Nanobody design against a bacterial putative ATP-dependent zinc protease domain-containing protein

The target was a putative ATP-dependent zinc protease domain-containing protein from bacteria.

Target sequence: MTPKHTEDAPPPPKKKQRAHPPLTIGWREYVSLPELGLNDFTAKIDTGALTTALHATDIRTYTADNGNVWVQFRPPDLGHEAPEICHARVSDHRKVKNSGGVSEPRYFIRTNLRVEQRVFLVEISLTDRGELKYPMIIGRTALRGHGLVVDCGHSWLTRPKPKKNRSKE

Starting nanobody, numbered sequentially along the chain: QVQLVESGGGLVQAGGSLRLSCGASGTTVSSAVMGWYRQASGKQRELVASIFPDGTIIYADSVKGRFTISRDNAKNTVYLQMNSLKPEDTAVYYCKAFVPSRYYGTYYWGQGTQVTVSS

Modelled complex:
Amino acid sequence: MTPKHTEDAPPPPKKKQRAHPPLTIGWREYVSLPELGLNDFTAKIDTGALTTALHATDIRTYTADNGNVWVQFRPPDLGHEAPEICHARVSDHRKVKNSGGVSEPRYFIRTNLRVEQRVFLVEISLTDRGELKYPMIIGRTALRGHGLVVDCGHSWLTRPKPKKNRSKE
Amino acid sequence: QVQLVESGGGLVQAGGSLRLSCGASGTTVSSAVMGWYRQASGKQRELVASIFPDGTIIYADSVKGRFTISRDNAKNTVYLQMNSLKPEDTAVYYCKAFVPSRYYGTYYWGQGTQVTVSS
């Protein structure tokens, strides 16, 4: 009996992910991973990919006292304030075919993704994407069932690019 | 309530050494991911070193071979031994704890201690 010890609240019930009105998104959009502290960054919507991937380096697992496996990783450089290091609970460790056609093991996490006003739980693989233009790709499994329709001819349909240094395009 | 208190900062000449201490209460340092971060004036806070519950240690490349993180579980304290100090090591040094639990975890920060390395 340890009434003074406060544990995490259980995760909130998953947001209702049932039939939303369709939301048309561009082939790239601003998204957030709020529980990781990664906000307002560009993700490519990649319907050619099954699994979602987030750029990560220095990927290292550890076991918490309760036996749960966690991963610490260096998230992508977003060009604005963000944590240097993220922690998340590992949801899976399985092989994924990389861009060169070779299967490699990856760690997976489950975390909320925000696109405009929609927030929903996604599974994300962690992998080194340092040479690629976008720090995150959103694959088909994350798109299905969430009312997202991709317009491949447009970018930034859900909102303007975040302003961080008064850039002009 | 978790509290982290840093000590051991100060002014030191280049090439010198300092040892920082982070005393913890409200959590056990062996059950948390303990780390040292630093923030130079006008810069983003950056990781310096971490020690994990399972004993794994990581260092930033800029401090490898010069800094050593360690943990004394009996004193519930984490240390950062800083050797061969350089002017670019000048920063406020923060102790950080990430306390994992069943569903999420919680981050805690100390108040910081200033380290100034003069040439």

All structures were computed, and every verdict on binding came from a prediction for the modelled interface, not from a measurement.

Bearing the Thr106Ser mutation in CDR3, the binder was predicted to bind the target more strongly than the starting design. Thr106 had made no steady contact, and the smaller serine only grazed target Thr6, while binder Tyr104 stopped packing against target Asp8. These contacts did not explain the gain. The variant became the incumbent.

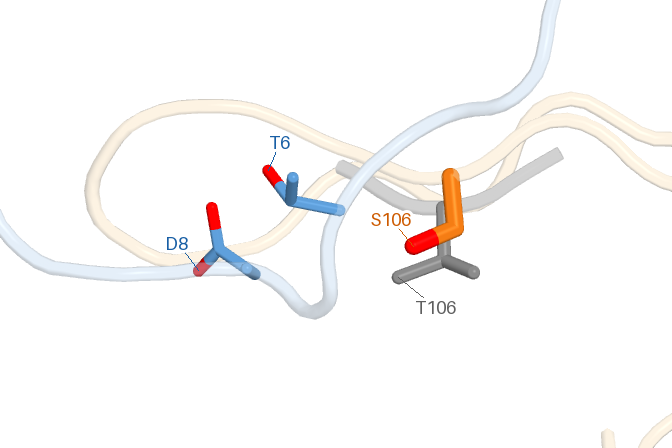
Thr106Ser near target Thr6 and Asp8, with the old side chain in gray, the new one in orange and target residues in blue. Dashes in these pictures mark polar contacts in a single prediction; only those that persist from model to model count as bonds in the text.

For Phe98Tyr, also in CDR3, predicted affinity was far lower than the incumbent's. Phe98 had packed against Trp70 and His87, aromatic residues on the target's strands, but the tyrosine variant could not be placed on the target with confidence. The added hydroxyl may have been awkward to accommodate there, though no dependable structure showed how. Phe98 stayed.

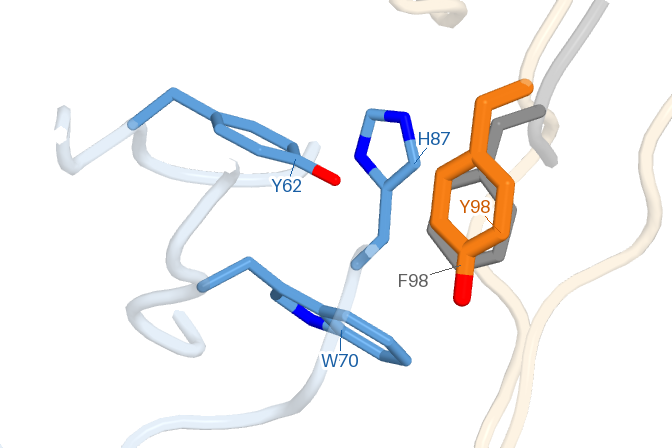
Phe98Tyr with target Tyr62, Trp70 and His87.

In silico, Thr28Ser in CDR1 left affinity about where it was. Neither side chain made steady contact with the target, so the lost methyl group probably had little to do. Elsewhere, binder Arg45 came to rest against target Glu84, while binder Thr56 and Tyr104 lost their packing on target Arg60 and Ala9, respectively. The mutation was not kept.

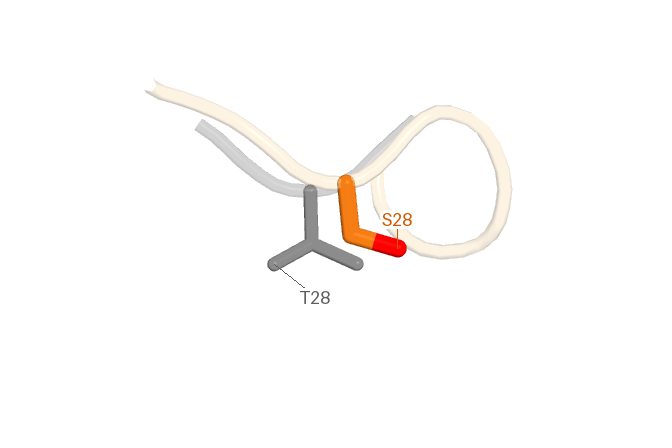
Thr28Ser, with no target residue near enough to be drawn.

Ser101Tyr in CDR3 produced looser predicted binding than the incumbent. The serine had sat against target Asp8 and hydrogen-bonded to it. Tyrosine merely brushed target Glu7, Asp8, Asn66 and Trp70, and binder Tyr104 lost its packing on target Ala9 and Glu35. The bulky ring apparently could not put its hydroxyl where the short serine had, so Ser101 was retained.

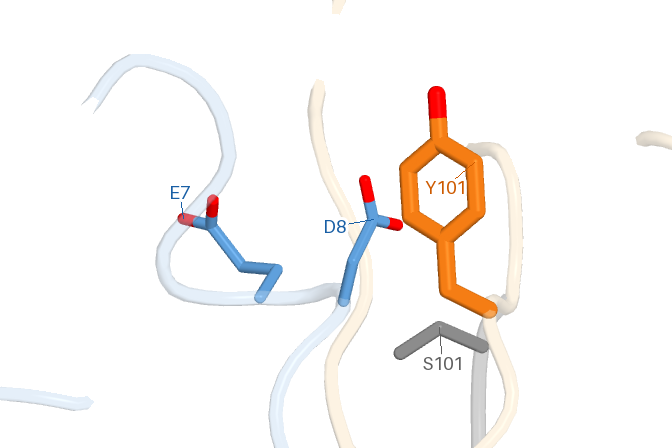
Ser101Tyr beside target Glu7 and Asp8.

With Ser31Asp in CDR1, the binder was expected to bind less strongly. Ser31 had formed a hydrogen bond with Asp65 in a target loop. The aspartate still lay against that residue, but now placed one negative charge beside another, and binder Thr56 lost its packing on target Arg60. Trading a hydrogen bond for repulsion was the likely cost, and the incumbent stood.

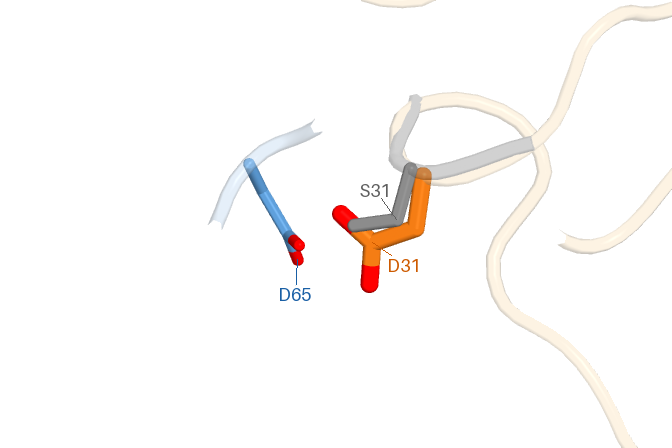
Ser31Asp next to target Asp65.

The CDR3 variant Tyr104Arg had a predicted affinity similar to the incumbent's. Tyrosine had packed against target Ala9, Pro11 and Glu35. Arginine instead formed a salt bridge with Glu35, a hydrogen bond to the backbone of Ala9 and a bond from its own backbone to target Asp8. Binder Arg102 gained a backbone hydrogen bond to target Asn68, while binder Thr56 lost its packing on target Arg60. The new polar contacts brought no net benefit, and Tyr104 stayed.

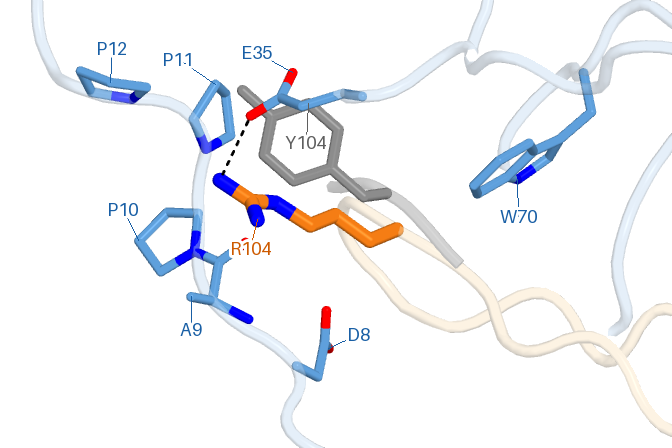
Tyr104Arg with the target stretch from Asp8 to Pro12, Glu35 and Trp70.

By computation, Thr56Ser in CDR2 raised affinity for the target. Threonine had packed against target Arg60, whereas serine hardly reached it, and binder Tyr103 lost its packing on target Ala9. Removing the methyl group may have left the hydroxyl freer to orient beside the arginine, but the contacts themselves did not account for the improvement. Ser56 joined Ser106 in the new incumbent.

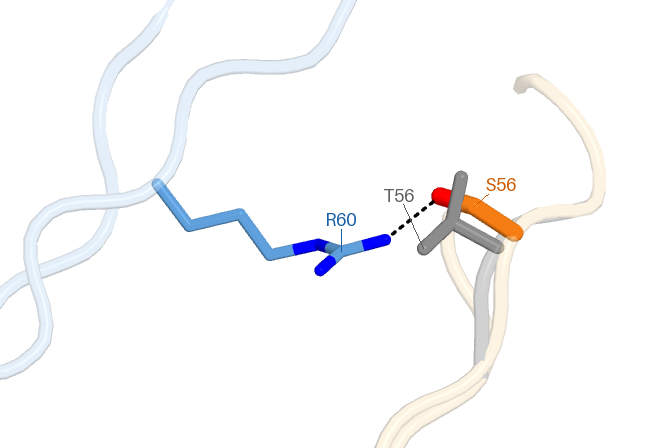
Thr56Ser beside target Arg60.

Compared with that incumbent, Tyr104Asn gave roughly equivalent predicted binding. Tyr104 had packed against target Asp8, Ala9 and Glu35, with a backbone hydrogen bond to Asp8. Asparagine kept none of this and only skimmed target Trp70. Together with the arginine result, this suggested that the ring contributed little despite its contacts. The mutation was not adopted.

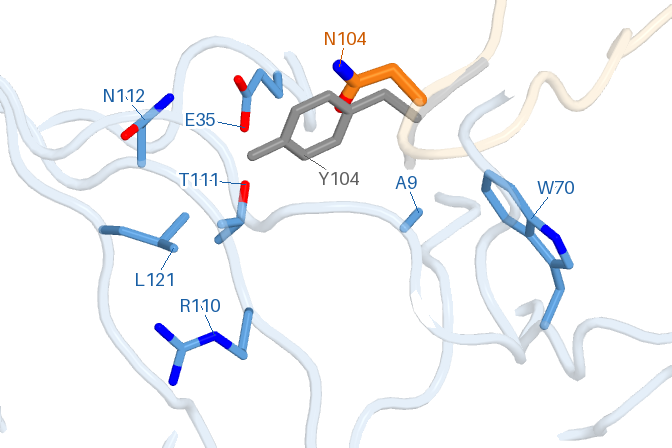
Tyr104Asn with nearby target residues, including Ala9, Glu35, Trp70 and Leu121.

Carrying Phe98Asn, the binder was predicted to bind far less strongly. The phenylalanine had rested on target Trp70 and His87, and with asparagine no reliable bound arrangement emerged. A small polar amide could hardly supply the same flat, nonpolar surface, which suggested that the ring helped seat the binder. The incumbent kept Phe98.

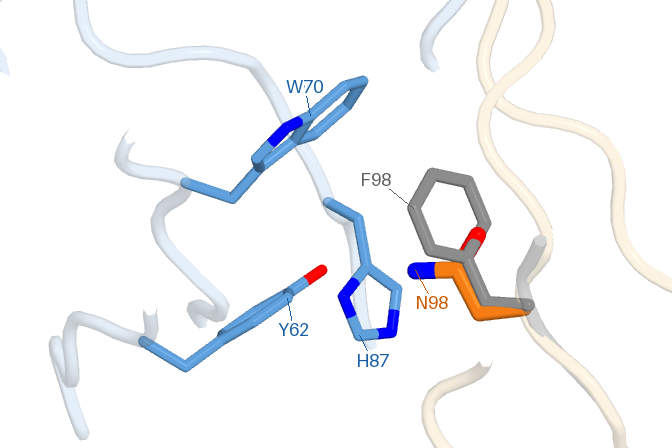
Phe98Asn, laid onto the earlier design's pose, with target Tyr62, Trp70 and His87.

For the pair Phe52Gly in CDR2 and Tyr104Asp in CDR3, computed affinity was far lower. Phe52 had packed against target Arg60, Tyr62 and Gln72, and glycine made no steady contact. Asp104 gave up the tyrosine's contacts with target Asp8, Ala9 and Glu35 and only grazed target Trp70. The binder shifted, its Ile58 meeting target Gln72 and its Ser101 letting go of target Asp8. The tolerance already seen at position 104 made the loss of Phe52 a natural suspect, but a new negative charge near acidic target residues could also have hurt. Both mutations were dropped.

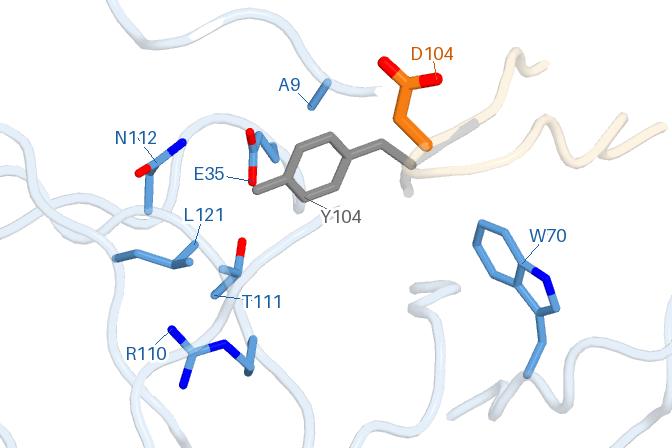
Tyr104Asp with nearby target residues, including Ala9, Glu35, Trp70 and Arg110.

In silico, Asp54Arg in CDR2 together with Tyr107Gln in CDR3 raised affinity. Asp54 had hydrogen-bonded to the backbone of target Thr63, and arginine packed against that residue instead. Tyr107 had packed on target His87 and bonded to its backbone, whereas glutamine made no steady contact. Reversing the charge at 54 may have suited the neighbourhood of target Asp65, but no salt bridge appeared, and neither mutation was tried alone. Both entered the incumbent, in which Ser56 now hydrogen-bonded to target Arg60.

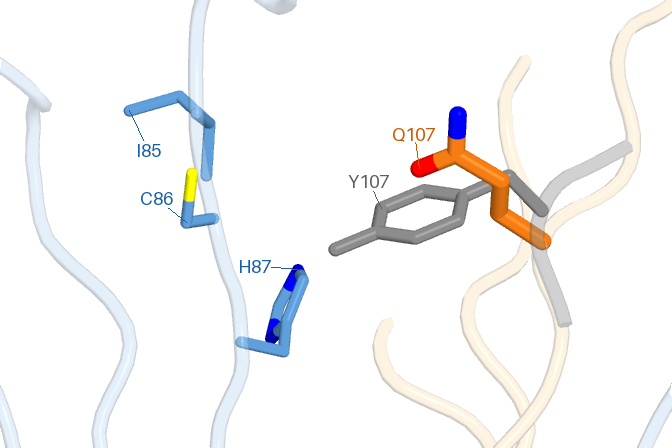
Tyr107Gln beside target Ile85, Cys86 and His87.

Val33Ala in CDR1 produced predicted binding about equal to the incumbent's. Valine had packed against target Tyr62 and His87, and alanine reached only Tyr62. The hydrogen bond from binder Ser56 to target Arg60 also disappeared. A smaller nonpolar side chain seemed to be enough here, but it offered no advantage and Val33 remained.

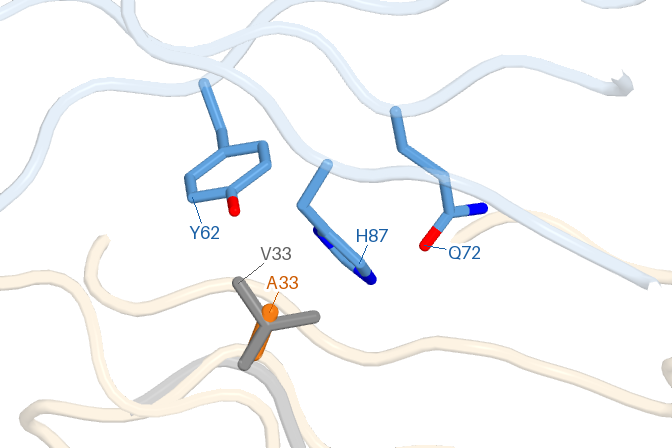
Val33Ala with target Tyr62, Gln72 and His87.

With the Phe98Trp mutation, the binder was expected to bind far less strongly. Tryptophan preserved the packing on target Trp70 and His87 and added a hydrogen bond to target Tyr62, while binder Ser56 lost its bond to target Arg60. These contacts did not explain so large a drop. Read alongside tyrosine and asparagine, the result suggested a site closely matched to phenylalanine in size and nonpolar character. The mutation was discarded.

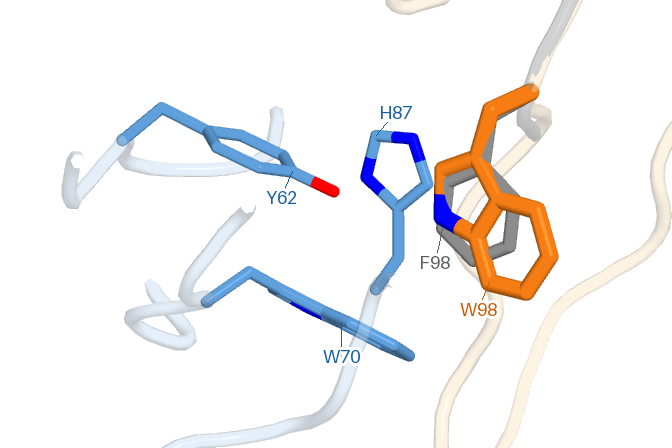
Phe98Trp among target Tyr62, Trp70 and His87.

The Val33Thr variant had far lower predicted affinity than the incumbent. Where valine had packed on target Tyr62 and His87, threonine made only glancing contact with target Tyr62 and Gln72, and the binder moved. Its Phe52 came off target Arg60 and Gln72, and its Leu47 came off target Ile85. New hydrogen bonds from binder Arg45, Lys96 and Gln107 to target Arg74, His87 and Ile85, respectively, did not compensate. Since threonine is close to valine in shape and alanine had been tolerated, the hydroxyl was the probable problem. Val33 was kept.

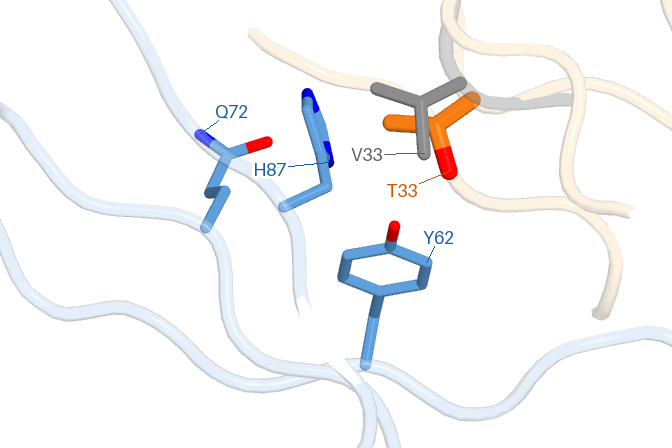
Val33Thr with target Tyr62, Gln72 and His87.

By computation, Tyr103Asn with Tyr108Asn, both in CDR3, left affinity essentially unchanged. Position 103 exchanged packing on target Pro10 for a hydrogen bond to target Arg89, while position 108 made no steady contact either way. Binder Ser101 lost its hydrogen bond to target Asp8. Gains and losses may have cancelled, and the pair was not carried forward.

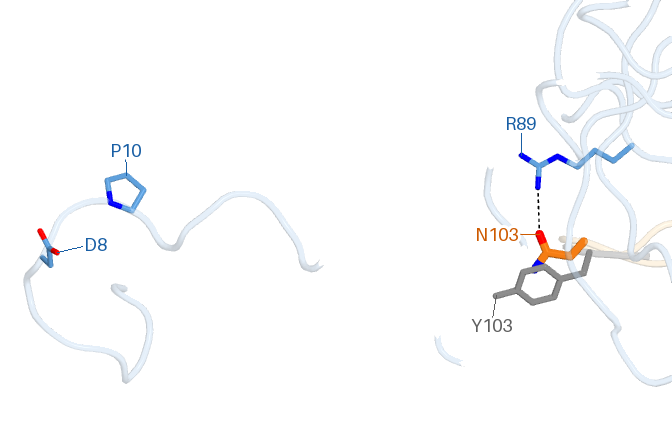
Tyr103Asn with target Asp8, Pro10 and Arg89.

Phe98Tyr combined with Ser101Thr produced looser predicted binding than the incumbent. This time Tyr98 packed on target Trp70 and His87, as phenylalanine had. Thr101 lost the serine's packing and hydrogen bond with target Asp8, making only faint contact with that residue and with target Asn66 and Trp70. Tyrosine could evidently occupy the site at 98 in this background, but the penalty could not be divided between the mutations. Neither was kept.

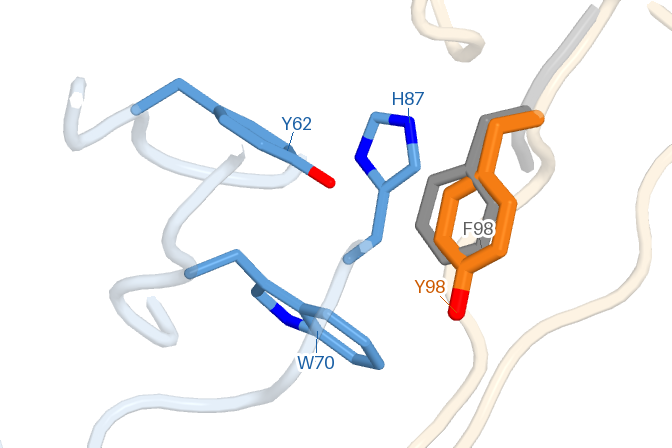
Phe98Tyr shown against target Tyr62, Trp70 and His87.

Bearing Ser31Asp and Phe98Trp together, the binder was predicted to bind far less strongly. In the incumbent, Ser31 had hydrogen-bonded to target Asp65 and Phe98 had packed on target Trp70 and His87. The double variant yielded no trustworthy placement from which to read new contacts. Each mutation had been unfavorable alone, and the incumbent was unchanged.

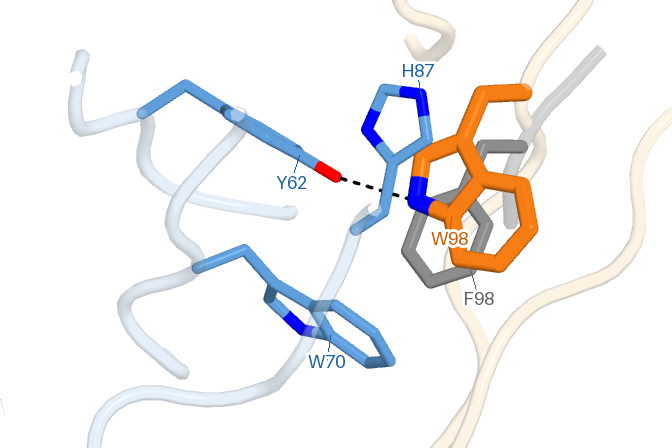
Phe98Trp shown against target Tyr62, Trp70 and His87.

The best design overall carried Asp54Arg, Thr56Ser, Thr106Ser and Tyr107Gln. Its predicted binding was far better than that of the starting nanobody, and its interface was modelled with confidence.

Final sequence: QVQLVESGGGLVQAGGSLRLSCGASGTTVSSAVMGWYRQASGKQRELVASIFPRGSIIYADSVKGRFTISRDNAKNTVYLQMNSLKPEDTAVYYCKAFVPSRYYGSQYWGQGTQVTVSS

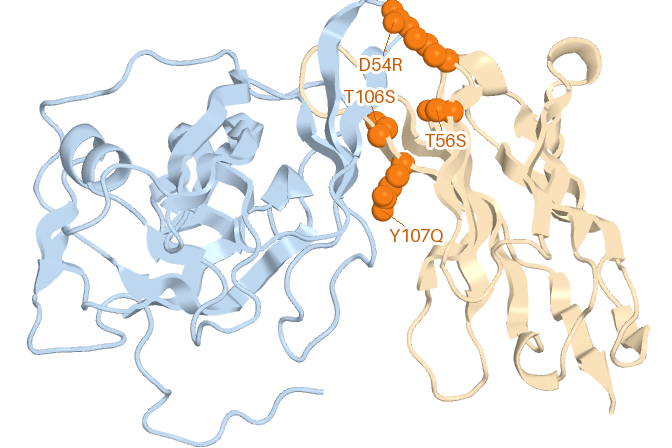
The whole final complex, with the target in pale blue, the binder in pale orange and the side chains that differ from the start as orange spheres.

The predictions favored nonpolar cover for the target's strand face around Tyr62, Trp70 and His87. Binder position 98 needed phenylalanine, and position 33 a small nonpolar residue, either valine or alanine. Phe52, lying across target Arg60, Tyr62 and Gln72, also looked worth preserving, though it was never changed alone. Binder Pro53 and Pro100 added packing on this face, and framework Tyr37, Arg45 and Leu47 met target Glu84 and Ile85, with Arg45 forming a salt bridge to Glu84. None of these supporting residues was mutated.

Around that core, the predictions favored serine at binder position 31 facing target Asp65, at 101 facing target Asp8, at 56 facing target Arg60, and at 106. Arg54 and Gln107 were supported only as a pair. Positions 28 and 104 tolerated change, as did 103 and 108 together. The choices to avoid were a negative charge at 31, a hydroxyl at 33, a bulky ring at 101, and tyrosine, tryptophan or asparagine at 98. An added hydrogen bond or salt bridge was not in itself a sign of tighter predicted binding.